Q: The target is a DNA polymerase ligase N-terminal domain-containing protein from Actinoplanes: MEPAFVLHDHRKPRPHFDLRLEEDGVLRSWAVPRGLPTDPARNRLAVAVPDHDLDHLTYTDADKSIADIGWWQEEDRNDKRIVFTLHGRDGSHRYALIHTDGVNWLLHRTKEQPR

The starting binder is a 126-residue nanobody: QVQLQESGGGLVMTGGSLRLSCAVSGRTSSVKAMAWFRQAPGKEREFVSGMSLSDGSTYSADSVKDRFTISRDKTKNTVYLQMNSLKPEDTAVYYCAAAKIDSERLLPRLAVYDYWGQGTQVTVSS

In silico complex, binder last:
């Protein structure tokens, strides 16, 4: 079964996005204040937050909506980096989450993209 | 940019049959899956049956899987729901829905559907 992802558009406490990747029966989650990067030269901050249960995958309310949803595929991983592809509503895009310090990660859009 | 139009609803006696149609128009190349949902008064909209448009695989809610069949006529851009052995609890407004993603696990989830029809009433009397 393909693992799911969701990108939530969340308005509280301040406008941001939450990227959630299903792994090991939970939604591993990062707050991404500026959303997913579109430029390989400009990384964006991703802040690791507590895991959510799988029921959160399709959760919405007045302050939280689904910006994208689909499935994801791990391409490569080491102790500091996860390279992955998101297969969403408007196509497939490849990224890397790169751990820097504490809860802080960088979210990078790779130059090479899937067809 | 995708429009969905349901038809075929109506009044039918318990044990009867009905076939719903959903005409699909607009930019249909982006549509990867189709489904039927239903909503009875005072209840949440619920999944009935869905279909992957890439390989034709179908999935139905347990409550209807032996009685309802989703199918497609590619030449008419139309999706059908054949409903047999109807029961009063099947009474609801039935909605056709379309999604841009095709994931077996997500197909029953309301939130993944981007396009919706206006609905057609099905009433099953005792």
């Amino acid at each position: 079964m393909e693992p799911a992802f969701v990108l939530h558009d969340h308005r509280k406490p301040r406008p941001h996005f939450d990227l959630r990747l299903e792994e090991d029966g939970v939604l591993r989650s990062w707050a991404v204040p500026r959303g997913l990067p579109t430029d390989p030269a400009r990384n964006r901050l991703a802040v690791a937050v507590p895991d959510h249960d799988l029921d959160h995958l399709t959760y919405t309310d007045a302050d939280k909506s689904i910006a994208d949803i689909g499935w994801w595929q791990e391409e490569d991983r080491n102790d500091k980096r996860i390279v992955f592809t998101l297969h969403g509503r408007d196509g497939s895009h490849r990224y890397a989450l790169i751990h820097t310090d504490g809860v802080n990660w960088l979210l990078h859009r790779t130059k090479e993209q899937p067809r | 940019q995708v429009q969905l139009q349901e038809s075929g609803g109506g009044l039918v006696m318990t044990g009867g049959s009905l076939r719903l149609s959903c005409a699909v128009s607009g930019r249909t190349s982006s549509v990867k899956a189709m489904a039927w949902f239903r909503q009875a008064p005072g209840k949440e909209r619920e999944f009935v049956s869905g279909m992957s448009l890439s390989d034709g695989s179908t999935y139905s809610a347990d409550s209807v899987k032996d009685r309802f069949t989703i199918s497609r006529d590619k030449t008419k851009n139309t999706v059908y729901l054949q409903m047999n052995s109807l029961k009063p609890e099947d009474t609801a407004v039935y909605y056709c829905a379309a999604a841009k993603i095709d994931s077996e696990r997500l197909l029953p989830r309301l939130a993944v559907y981007d396009y919706w029809g206006q609905g057609t009433q099905v009433t099953v009397s005792s």

Where do they meet?

A: The nanobody's CDR3 loop lies across target strands and neighbouring loops. Its Ile101, Leu106 and Val112 cover the target's Ile69 and Gly70, while Arg109 and Ala111 meet target Thr58. Salt bridges join binder Lys100, Arg105 and Asp114 to target Asp90, Glu22 and Arg89, respectively. Numbering is sequential along each chain, without an antibody scheme. All structures and outcomes here are computed rather than measured, so real binding may differ.

Q: What is the expected outcome of changing the binder's aspartate 114 to glutamate?

A: Probably improved binding. Glu114 keeps the salt bridge to target Arg89 and also packs against it, plausibly thanks to its extra methylene. Although binder Arg109 loses its hydrogen bond to target Thr58, this design becomes the baseline.

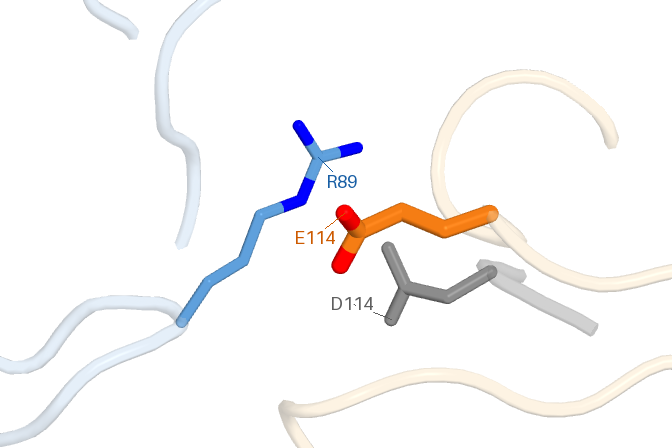
Aspartate 114 to glutamate beside target Arg89, with the old side chain gray, the new one orange and the target blue. Here and below, any dashes link polar atoms that lie close in one sampled model; the text counts only contacts that most of the models share.

Q: By your best estimate, does glutamate 114 to tryptophan strengthen, weaken or preserve binding?

A: Weakens it greatly, by this estimate. The nanobody can no longer be placed reliably on the target. A bulky, neutral ring cannot replace the salt bridge to target Arg89, which may be why. Glu114 stays.

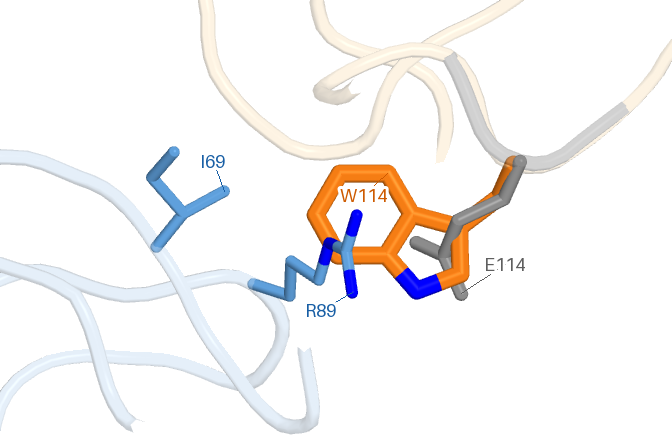
Glutamate 114 to tryptophan, laid onto the baseline pose near target Ile69 and Arg89.

Q: Would you classify binding after serine 103 to tyrosine as increased, decreased or unchanged?

A: Greatly increased, in the prediction. Serine has no steady contact, whereas Tyr103 rests against target Met1, Ala4, Gly70 and Trp71 and hydrogen bonds to the backbone of Glu2. The ring appears to fill space between the target's N-terminus and strands that serine cannot span. Binder Arg105 gives up its own hydrogen bond to that backbone, but Tyr103 joins the baseline.

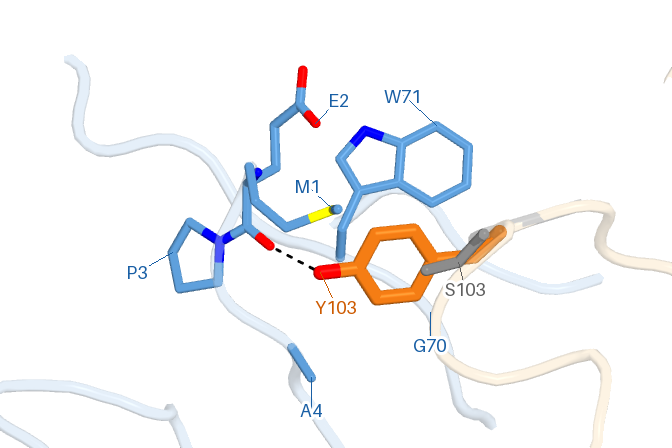
Serine 103 to tyrosine among target Met1, Glu2, Ala4, Gly70 and Trp71.

Q: Can you summarise the consequence of alanine 111 to leucine?

A: Sharply reduced predicted binding. In the baseline, Ala111 only grazes target Thr58, Ile66 and Arg89, and with leucine no dependable complex emerges. There may be room here for a methyl group and little more, so light contact need not mean an empty pocket. Alanine stays.

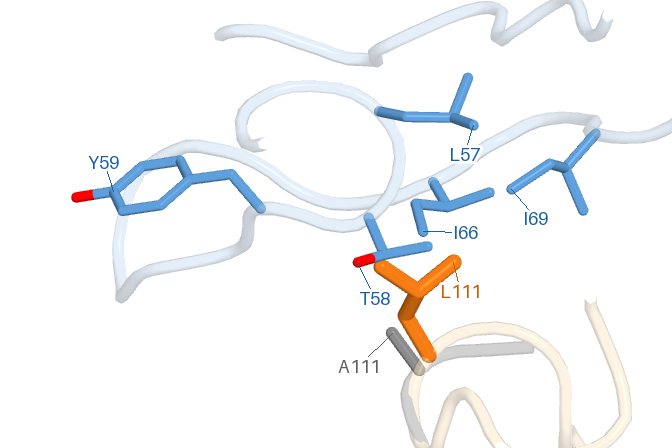
Alanine 111 to leucine, overlaid on the baseline pose near target Thr58, Ile66 and Ile69.

Q: What outcome is expected from leucine 110 to glutamate?

A: Probably about unchanged binding. Neither side chain makes a lasting contact with the target, which likely explains why trading a hydrophobic group for a charge matters so little. The baseline keeps Leu110.

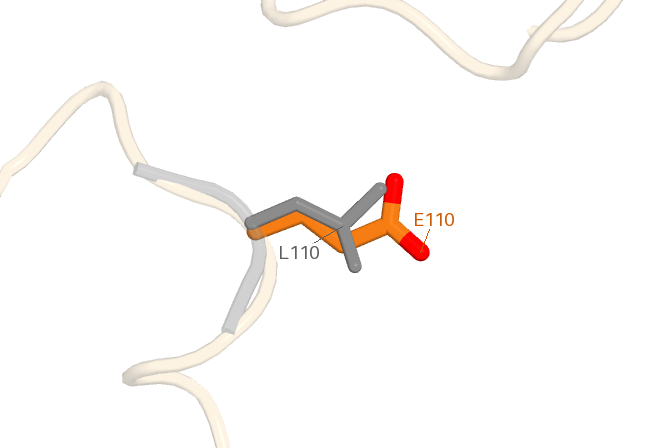
Leucine 110 to glutamate, with no target residue close enough to draw.

Q: What is your best estimate for glutamate 104 to arginine: stronger, weaker or preserved binding?

A: Roughly preserved, by this estimate. Neither residue engages the target steadily, so the reversed charge seems to have little to act on in this design. Glu104 is retained.

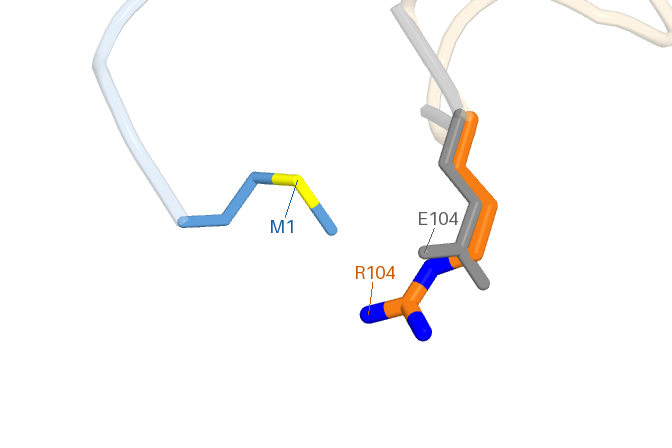
Glutamate 104 to arginine near target Met1.

Q: How would you classify a design combining tyrosine 103 to leucine, arginine 109 to leucine and valine 112 to tyrosine?

A: Predicted binding is greatly decreased. The binding arrangement becomes uncertain, leaving only the old contacts as clues. Tyr103 lies between the target's N-terminus and Trp71, Arg109 leans on target Thr58, and Val112 brushes target Ile69 and Arg89. Losing the ring and hydrogen bond of Tyr103 could be costly, but no single replacement can be blamed. None is kept.

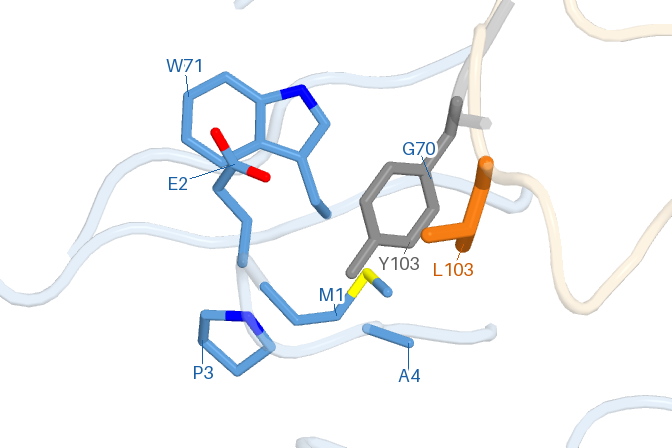
Tyrosine 103 to leucine among target Met1, Glu2, Ala4, Gly70 and Trp71.

Q: In brief, what does arginine 105 to glutamine do to binding?

A: Much reduced binding is predicted. Arg105 lies against target Met1 and forms a salt bridge with Glu22, while the glutamine design finds no convincing placement. Glutamine is polar but shorter and uncharged, suggesting that charge, reach or both matter here. Arg105 stays.

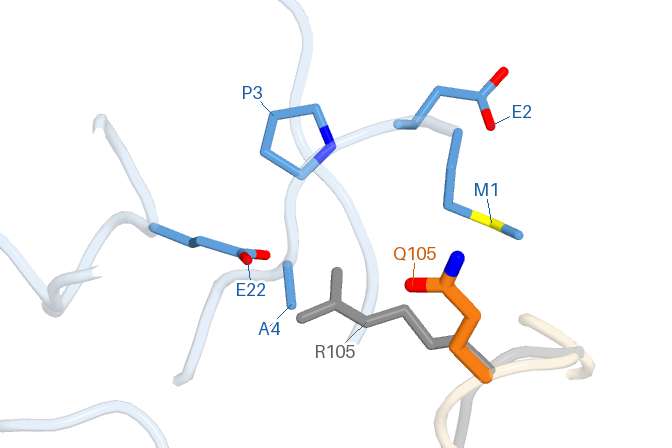
Arginine 105 to glutamine, laid onto the baseline pose near target Met1, Glu2 and Glu22.

Q: What should we expect from alanine 111 to serine?

A: Probably diminished binding. Serine trades alanine's light contacts for a hydrogen bond to the backbone of target Thr58, but binder Tyr103 loses its packing against target Gly70. The new bond may not repay the cost of stripping water from a hydroxyl, or it may nudge the loop. As with leucine, enlarging the side chain does not help, and Ala111 remains.

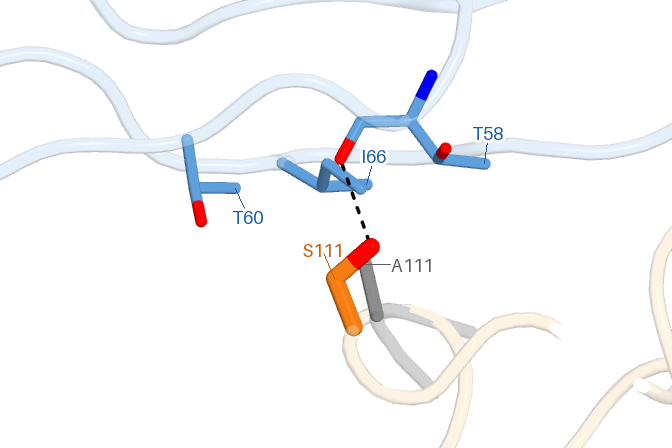
Alanine 111 to serine beside target Thr58, Thr60 and Ile66.

Q: Would you estimate that leucine 106 to arginine strengthens, weakens or preserves binding?

A: Weakens it severely, by this estimate. Leu106 sits against target Ile69 in the baseline, and the arginine design has no trustworthy bound structure. A long, charged side chain presumably suits this nonpolar patch poorly. Leu106 is kept.

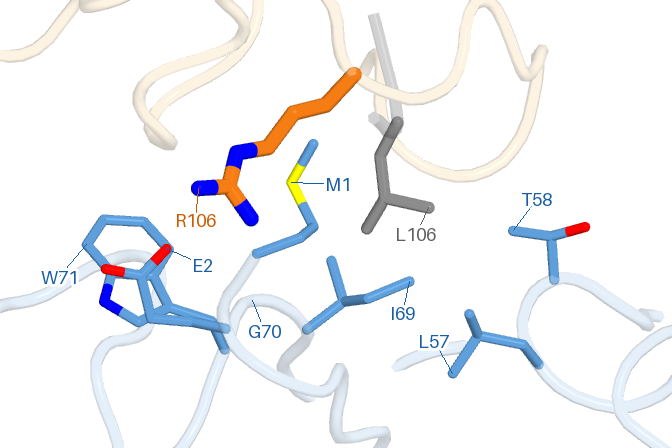
Leucine 106 to arginine, overlaid on the baseline pose near target Leu57, Ile69, Gly70 and Trp71.

Q: Is binding increased, decreased or unchanged by isoleucine 101 to leucine?

A: Decreased, according to the prediction. Ile101 contacts target Ile69, Gly88 and Arg89. Leucine keeps Ile69 and picks up Gly70, but lets go of Gly88 and Arg89. Since these side chains are the same size, branching probably decides how well they meet that edge of the site. Isoleucine stays.

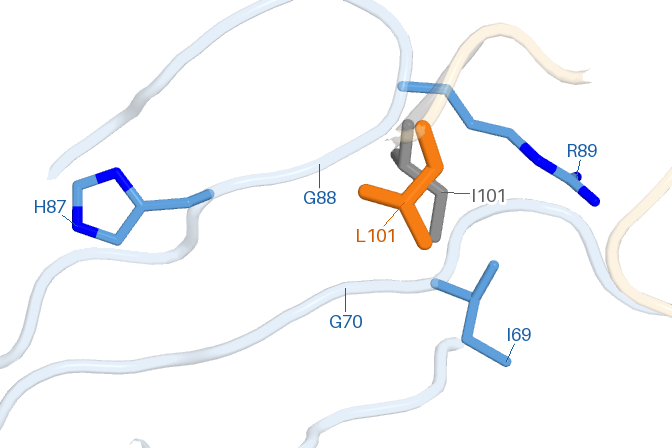
Isoleucine 101 to leucine among target Ile69, Gly70, Gly88 and Arg89.

Q: How would you sum up changing glutamate 114 back to aspartate?

A: Reduced binding, as modelled. The salt bridge to target Arg89 survives, but the additional packing disappears. This mirrors the first design and suggests that the longer acid still fits better with Tyr103 present. The baseline retains Glu114.

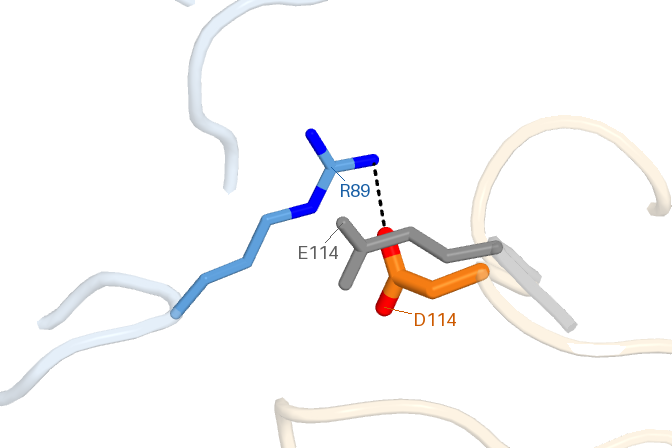
Glutamate 114 to aspartate beside target Arg89.

Q: What is the expected outcome of isoleucine 101 to methionine, leucine 106 to isoleucine and valine 112 to tryptophan together?

A: Probably much diminished binding. The original residues all touch target Ile69, Val112 only faintly, and the new design cannot be positioned with confidence. The replacements remain hydrophobic, so shape or bulk is the likelier problem, though their effects cannot be separated. The baseline stands.

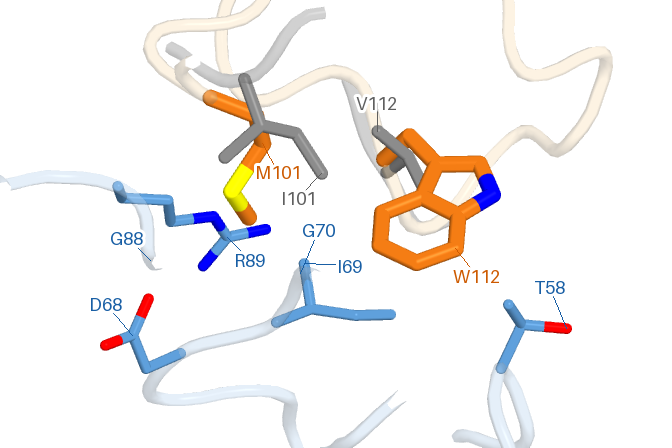
Isoleucine 101 to methionine and valine 112 to tryptophan, laid onto the baseline pose near target Thr58, Ile69, Gly88 and Arg89.

Q: Could you estimate whether arginine 105 to glutamate strengthens, weakens or preserves binding?

A: Weakens it greatly, by this estimate. No reliable complex is found. The replacement puts an acid where arginine pairs with target Glu22, so repulsion is possible. Yet neutral glutamine also fares badly, making the loss of arginine's interactions the simpler explanation for both. Arg105 remains.

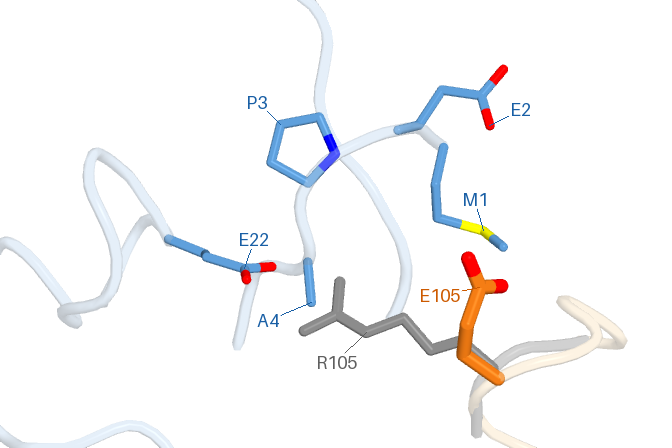
Arginine 105 to glutamate, overlaid on the baseline pose near target Met1, Glu2 and Glu22.

Q: How do you classify aspartate 102 to tyrosine, glutamate 104 to arginine and proline 108 to glycine in combination?

A: Predicted binding is increased. Arg104 now packs against target Met1, where glutamate has no steady contact. Tyr102 only skims target Trp71, as aspartate does, and neither residue at 108 holds a contact. Arg104 alone makes little difference, so the other replacements may help position it, but the contacts do not settle the credit. All three enter the baseline.

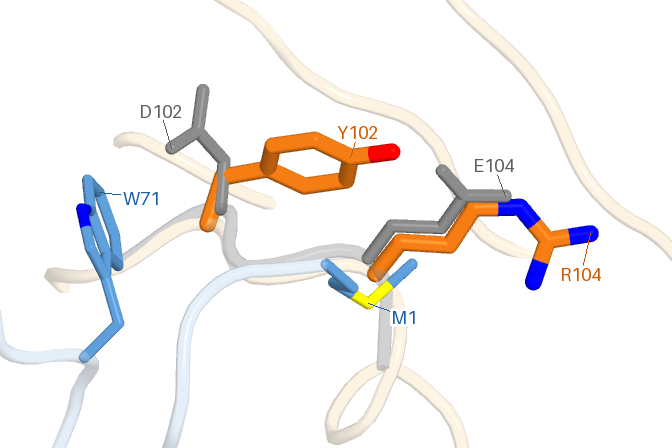
Glutamate 104 to arginine and aspartate 102 to tyrosine beside target Met1 and Trp71.

Q: What is the overall consequence of arginine 105 to threonine, arginine 109 to asparagine and glutamate 114 to aspartate?

A: Greatly reduced binding is expected. Thr105 still touches target Met1 but lacks the salt bridge to Glu22 and the hydrogen bond to the Glu2 backbone, which Arg105 makes again in this baseline. Asn109 maintains contact with target Thr58, and Asp114 pairs with target Arg89 without packing against it. Binder Tyr103 shifts some packing from target Gly70 to Glu2, while binder Leu106 gains target Leu57. The losses echo the single replacements at 105 and 114, though each one's share is unknown. None is carried forward.

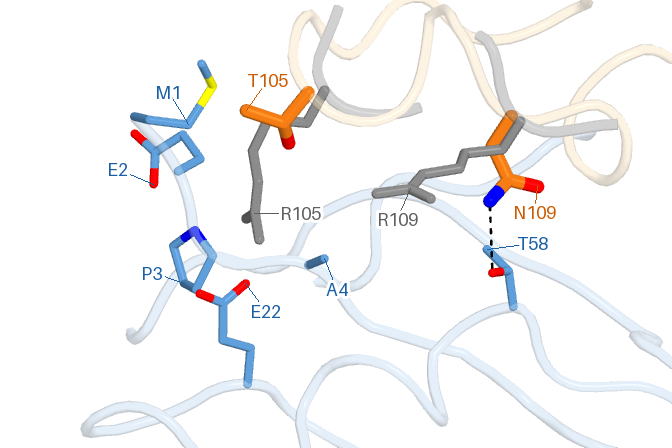
Arginine 105 to threonine and arginine 109 to asparagine near target Met1, Glu2, Glu22 and Thr58.

Q: Which design comes out best overall?

A: The one carrying Tyr102, Tyr103, Arg104, Gly108 and Glu114. Its interface is modelled with confidence, and its predicted binding is far better than the starting design's. Its sequence is: QVQLQESGGGLVMTGGSLRLSCAVSGRTSSVKAMAWFRQAPGKEREFVSGMSLSDGSTYSADSVKDRFTISRDKTKNTVYLQMNSLKPEDTAVYYCAAAKIYYRRLLGRLAVYEYWGQGTQVTVSS

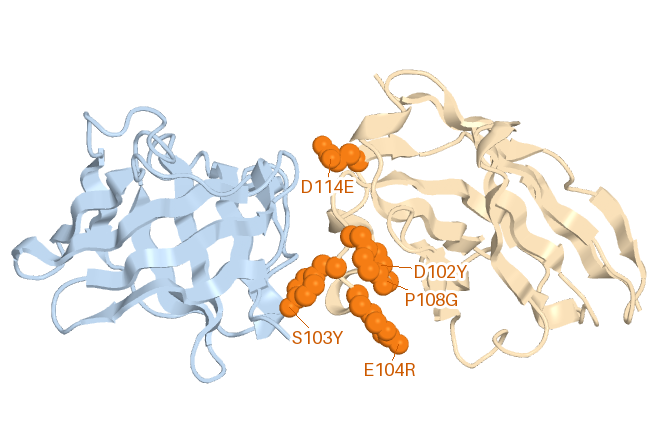
The whole final complex, with the target pale blue, the binder pale orange and side chains that differ from the start as orange spheres.

Q: What does this target want from a binder?

A: The predictions favor a closely fitted hydrophobic centre bordered by complementary charges. Tyrosine at binder position 103 gives the largest gain, laying a ring against target Met1, Ala4, Gly70 and Trp71 while hydrogen bonding to the Glu2 backbone. Isoleucine at 101 and leucine at 106 cover the adjoining strands. Around them, arginine at 105 pairs with target Glu22, and glutamate at 114 suits target Arg89 better than aspartate does. Binder Lys100 and Arg109 also meet target Asp90 and Thr58, respectively, though neither is tested alone.

The predictions disfavor removing the charge at 105 or 114, putting arginine at 106, enlarging Ala111 or changing the branching at 101. Large aromatics at 112 appear only in unfavorable combinations, so they remain suspect, while Tyr102, Arg104 and Gly108 are supported only as a set. Position 110 looks tolerant, with no steady target contact to protect.